Design review of a minibinder against UPF0201 protein C4K48_12095

The target was the archaeal UPF0201 protein C4K48_12095, or possibly one domain of it.

Target sequence: MEITIRCPVHPTEDTERVKKAVETHLGDIPLGIVKHDQILEMTSTDTDRDRLSLVKQAIHEKRILAAVRTRLLKNFNDLEYTTSIHLDKQAAFVGKFRLIDNDDENPPLGSIEIHLLFTSVPLFREFLDWFCPRTKDGKVIS

Starting binder, 76 residues: SSIEELKKLLKIFEDIYERYPKYIFSNSDIKKLYDSIIRILKRLIPDGSPDPELIEFLMEYVEDFFDKMREAIRRR

The target site combined a helical stretch from Arg69 to Asn75, a second helical patch around Val121 to Arg125, and loop residues including Phe76, Asp78, Asp103 and Arg134. The binder met it with helices 3 and 4. All structures and outcomes here were predicted by computation, and none was tested experimentally. Each mutant was made from the best design so far and compared with it; mutated positions are always the binder's.

1. Relative to the starting design, Glu56 to Gly was predicted to bind worse. Glu56, on helix 4, had formed a salt bridge with target Arg125, and the mutant had no reliable docked structure. Losing that charge pair may have mattered in this version of the interface.

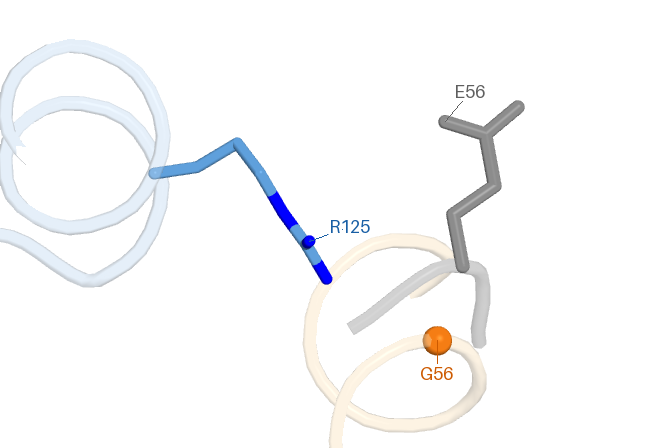
Glu56 to Gly beside target Arg125, with the old side chain gray, the new one orange and target residues blue. Here and below, any dashes link polar atoms that lie close in one sampled model; the text goes by what most predictions agree on, which may be fewer bonds.

2. For Arg39 to Leu with Glu53 to Gln, the predicted outcome was a loss of affinity. Arg39 on helix 3 had paired with target Asp78, while Glu53 on helix 4 rested against target Pro122. The mutant could not be placed with confidence. Leucine cannot form a salt bridge, but either mutation could have been responsible.

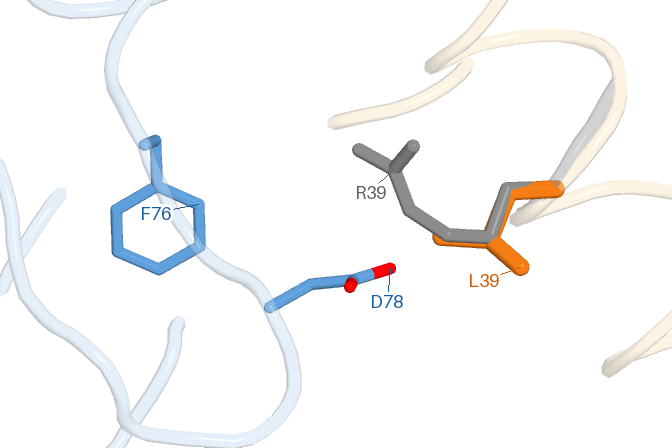
Arg39 to Leu, overlaid on the earlier pose, near target Phe76 and Asp78.

3. With Ser28 to Ala and Lys32 to His, binding was expected to be poorer. On helix 3, Ser28 had hydrogen-bonded to target Lys74 and Asp103, and Lys32 had formed a salt bridge with Asp103. No dependable pose emerged. Removing a hydroxyl and a charge together plausibly left Asp103 without partners.

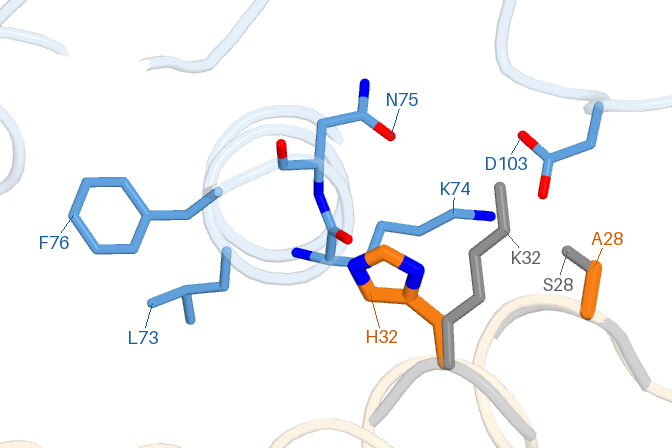
Ser28 to Ala and Lys32 to His, overlaid on the earlier pose, near target Lys74 and Asp103.

4. The Glu56 to Lys mutant's affinity was estimated to be lower than that of the starting design. Its placement was uncertain, but a positive side chain where the partner of target Arg125 had been would be expected to repel the arginine.

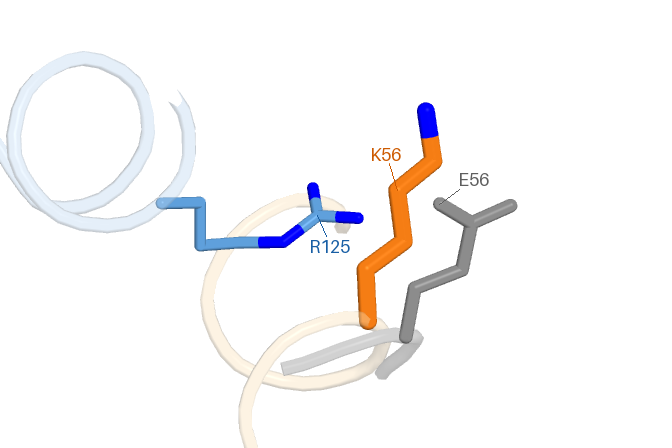
Glu56 to Lys beside target Arg125.

5. Frankly, Phe57 to Tyr looked like a step backward in the prediction. Phe57, on helix 4, had nestled against target Phe76, Val121, Phe124 and Arg125. The mutant found no convincing pose, perhaps because this largely hydrophobic patch had little room for an added hydroxyl.

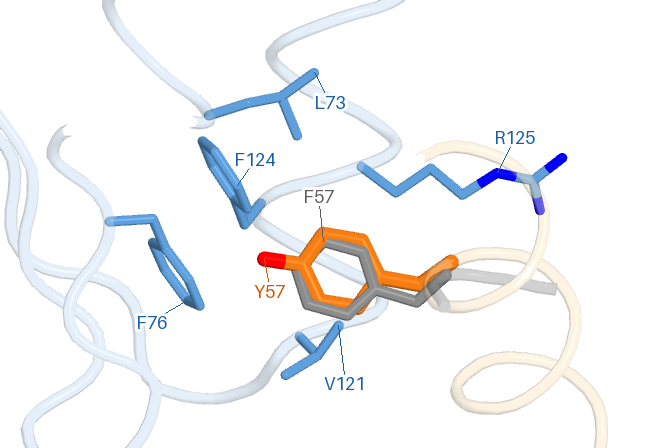
Phe57 to Tyr among target Phe76, Val121, Phe124 and Arg125.

6. Compared with the starting design, Phe57 to Ala with Lys68 to Arg was predicted to bind worse. Its docking was unresolved. Alanine may have left the hydrophobic patch underfilled, although Lys68 on helix 4 had touched target Thr70 and its replacement could also have contributed.

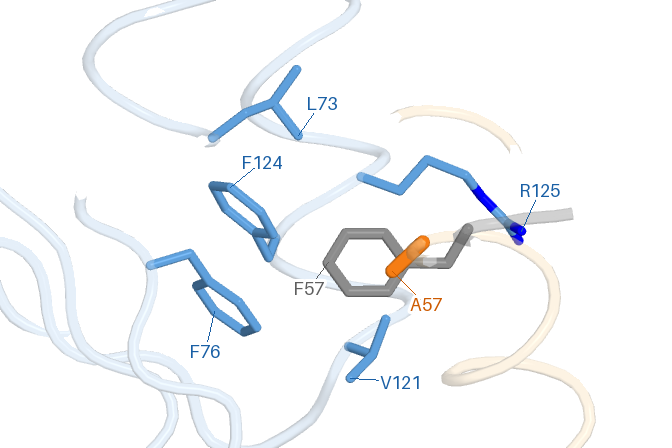
Phe57 to Ala among target Phe76, Val121 and Phe124.

7. For Asp29 to Glu, the prediction was a loss of affinity. Asp29, on helix 3, had lain against target Lys74 and formed a salt bridge with it. The mutant gave no trustworthy pose despite keeping the charge, which suggested that side-chain length mattered here.

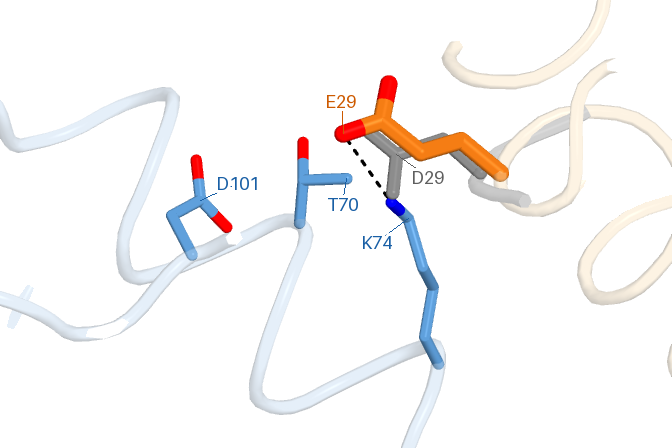
Asp29 to Glu near target Thr70 and Lys74.

8. With Glu56 to Gln, binding was expected to be poorer. Glutamine kept the size but not the charge that paired with target Arg125, and no clear pose resulted. The starting design seemed to rely on that pairing, and it remained the best design so far.

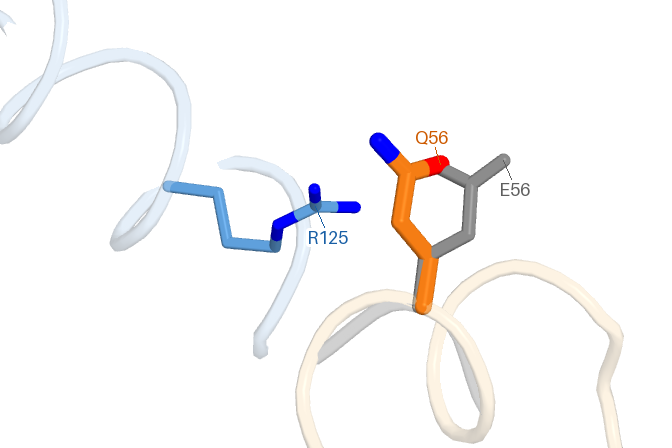
Glu56 to Gln, overlaid on the earlier pose, beside target Arg125.

9. The Phe57 to Leu mutant's affinity was estimated to be higher, and the mutation was kept. Leucine retained the contacts with target Phe76, Val121 and Phe124 but no longer touched Arg125. Binder Glu60 gained a salt bridge with Arg125, though it also neared the like-charged Asp129, and binder Glu63 reached target Arg134. Binder Leu54 and Glu60 lost their packing against target Val121 and Leu73, respectively. A medium-sized hydrophobic residue may have filled the patch while freeing Arg125 to pair.

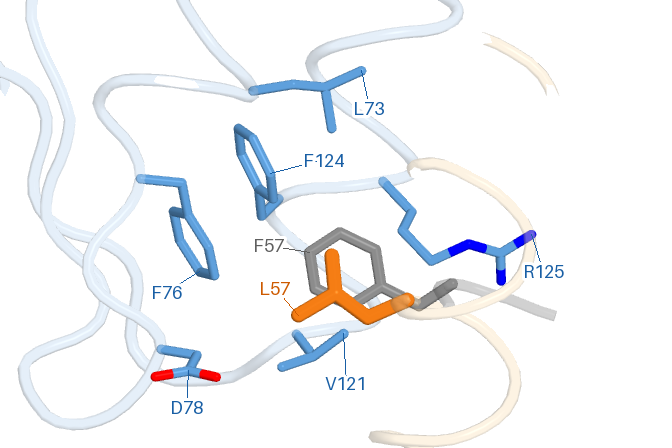
Phe57 to Leu among target Phe76, Val121, Phe124 and Arg125.

10. Glu60 to Arg with Asp67 to Asn looked like a large step backward in predicted binding. On helix 4, Glu60 had bridged target Arg69 and Arg125, and Asp67 had paired with target Arg134. The mutant had no reliable placement. Reversing one charge and removing another probably suited these arginines poorly.

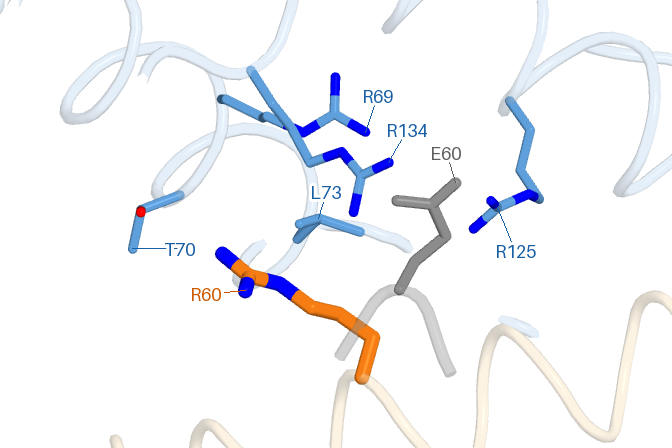
Glu60 to Arg near target Arg69, Arg125 and Arg134.

11. Relative to the best design so far, Tyr61 to Trp was predicted to bind much worse. Tyr61, on helix 4, had leaned on target Leu73 and hydrogen-bonded to its backbone. Docking became uncertain, possibly because the larger ring could not fit the same space.

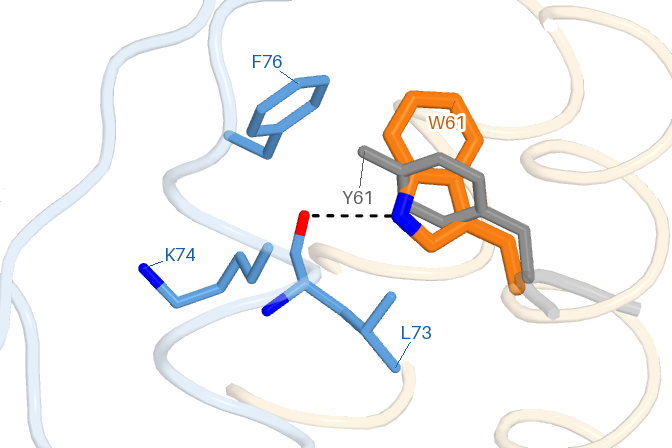
Tyr61 to Trp near target Leu73, Lys74 and Phe76.

12. For Glu60 to Lys, the predicted outcome was a large loss of affinity. No convincing pose was found. This single mutation replaced the acid shared by target Arg69 and Arg125 with a base, supporting the inference that position 60 needed a negative charge.

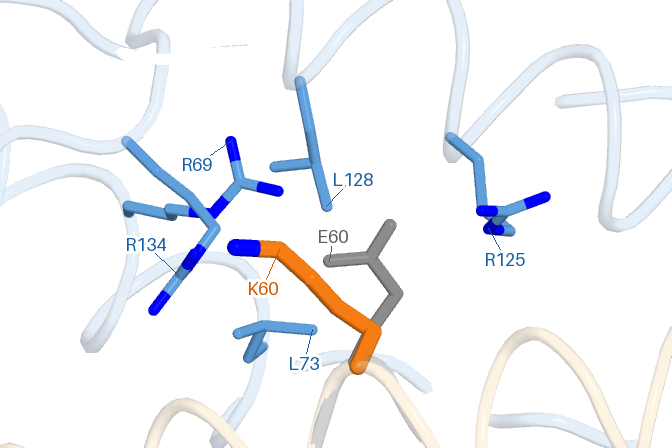
Glu60 to Lys, overlaid on the earlier pose, near target Arg69 and Arg125.

13. With Phe66 to Leu, binding was expected to be better, and the mutation was carried forward. Neither side chain at this helix 4 position made lasting contact with the target, so the contacts did not explain the gain.

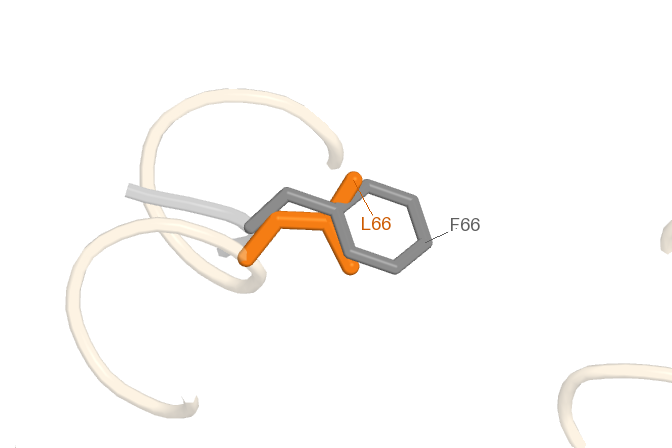
Phe66 to Leu, with no target residue close enough to be drawn.

14. The Tyr61 to Asn mutant's affinity was estimated to be far lower than that of the best design so far. Its pose was undetermined. Asparagine can hydrogen-bond but offers little surface to target Leu73. Together with the tryptophan result, this suggested that tyrosine's size and shape mattered.

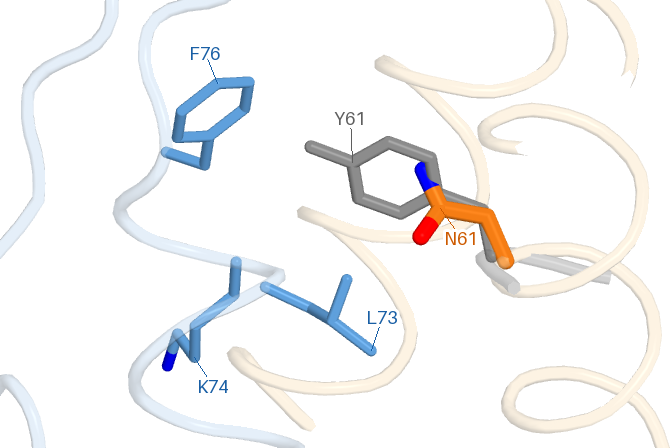
Tyr61 to Asn, overlaid on the earlier pose, near target Leu73, Lys74 and Phe76.

15. Ser36 to Asn looked like a large improvement in the prediction, and it was kept. Ser36, on helix 3, had made no persistent target contact, whereas asparagine hydrogen-bonded to the backbone of target Leu73 and Lys74. The longer amide apparently reached groups that serine could not. Binder Leu33 now packed against Leu73, and binder Asp29 against Lys74, though Asp29 also neared the like-charged Asp103. Binder Tyr61 lost its hydrogen bond to Leu73, so that bond seemed dispensable here.

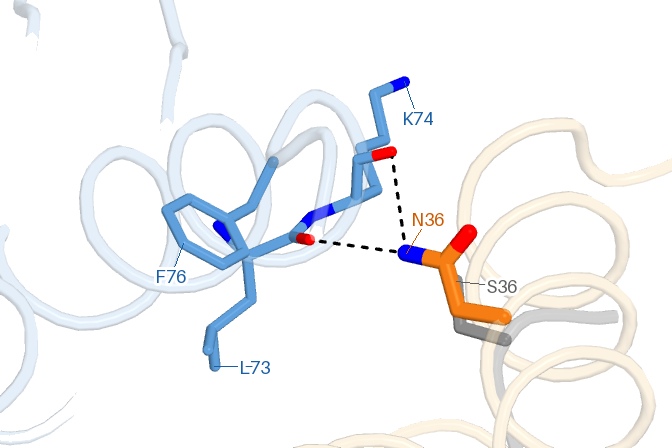
Ser36 to Asn near target Leu73, Lys74 and Phe76.

16. Against the best design so far, Ile40 to Ala with Glu63 to Lys was predicted to bind much worse. Ile40 on helix 3 had only grazed target Asp78, while Glu63 on helix 4 had formed a salt bridge with target Arg134. The mutant lacked a dependable pose. Charge reversal was the more obvious suspect, but it was not tested alone.

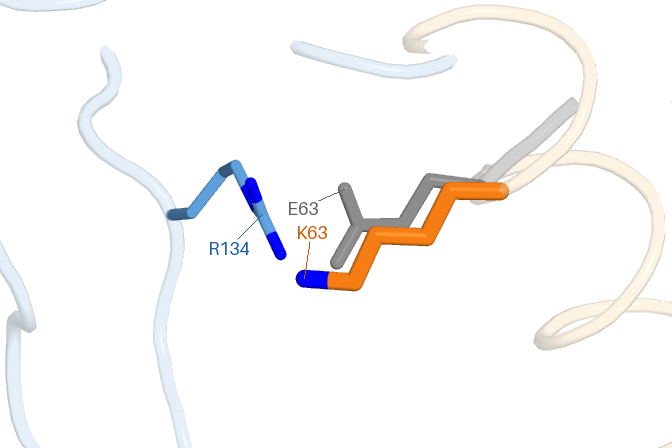
Glu63 to Lys, overlaid on the earlier pose, beside target Arg134.

17. For Glu53 to Met with Glu56 to Phe, the prediction was a large loss of affinity. Met53 touched target Val121 as well as Pro122, and Phe56 lay against Arg125 without the former salt bridge. Binder Glu60 regained contact with target Leu73. On helix 3, however, Ser28 and Lys32 lost their polar bonds to target Asp103, and Asp29 left target Thr70. The added hydrophobic contact may have come at the cost of a shifted binder.

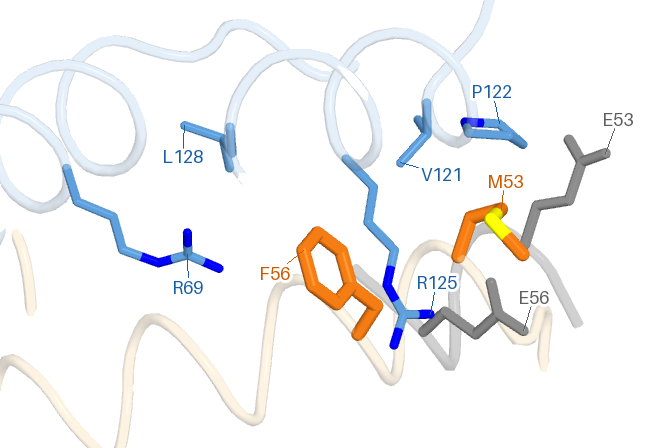
Glu53 to Met and Glu56 to Phe near target Val121, Pro122 and Arg125.

18. With Ser28 to Thr and Glu56 to Gly, binding was expected to be better, and both mutations were kept. Thr28 retained the hydrogen bond and packing with target Asp103 but lost the bond to Lys74. Gly56 gave up the salt bridge and scarcely reached target Arg125, while binder Asp67 regained its pairing with target Arg134. Glycine had fared worse in the starting design, so Glu60's pairing with Arg125 may since have made Glu56 expendable. Neither mutation could be credited separately.

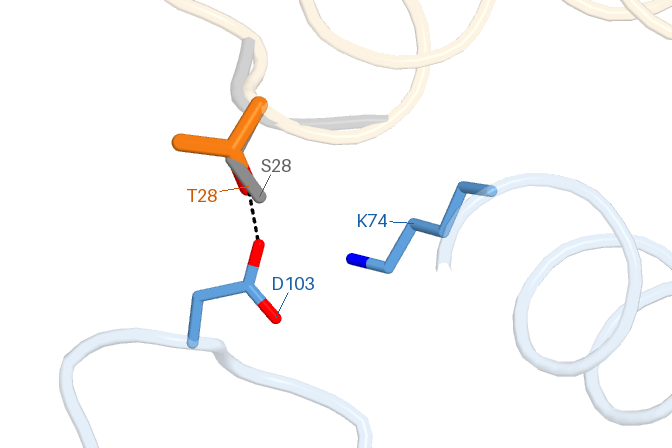
Ser28 to Thr near target Lys74 and Asp103.

That last mutant was the best overall, with a confidently modelled interface and far better predicted binding than the start. It carried Ser28 to Thr, Ser36 to Asn, Glu56 to Gly, Phe57 to Leu and Phe66 to Leu.

Final sequence: SSIEELKKLLKIFEDIYERYPKYIFSNTDIKKLYDNIIRILKRLIPDGSPDPELIGLLMEYVEDFLDKMREAIRRR

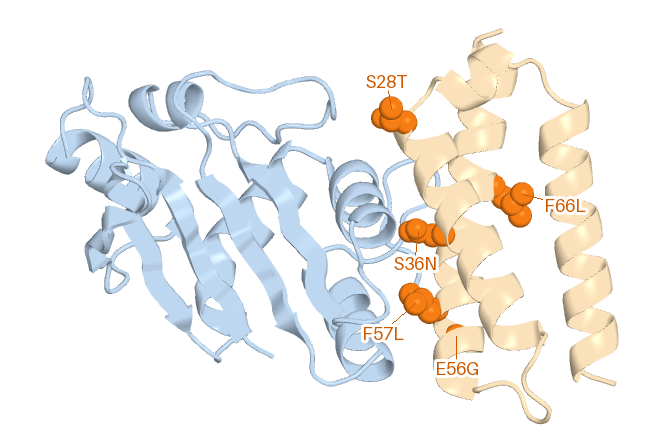
The final complex, with the target pale blue, the binder pale orange and the side chains changed from the start as orange spheres.

The predictions favored a compact hydrophobic center ringed by matched polar groups. At the center, they preferred Leu57 against target Phe76, Val121 and Phe124, Tyr61 against target Leu73, and Asn36 bonding to the backbone of target Leu73 and Lys74. On helix 4, they favored acids facing the target's arginines: Glu60 for Arg69 and Arg125 and, less certainly, Glu63 and Asp67 for Arg134. On helix 3, the favored design had a short acid at 29 for target Lys74, a small hydroxyl residue at 28 and Lys32 for target Asp103, and Arg39 and Arg43 for target Asp78.

The predictions argued against positive charges at 56, 60 and probably 63, a longer acid at 29, tyrosine or probably alanine at 57, and tryptophan or asparagine at 61. They tolerated losing the acid at 56 only in a later design, where Glu60 also engaged target Arg125.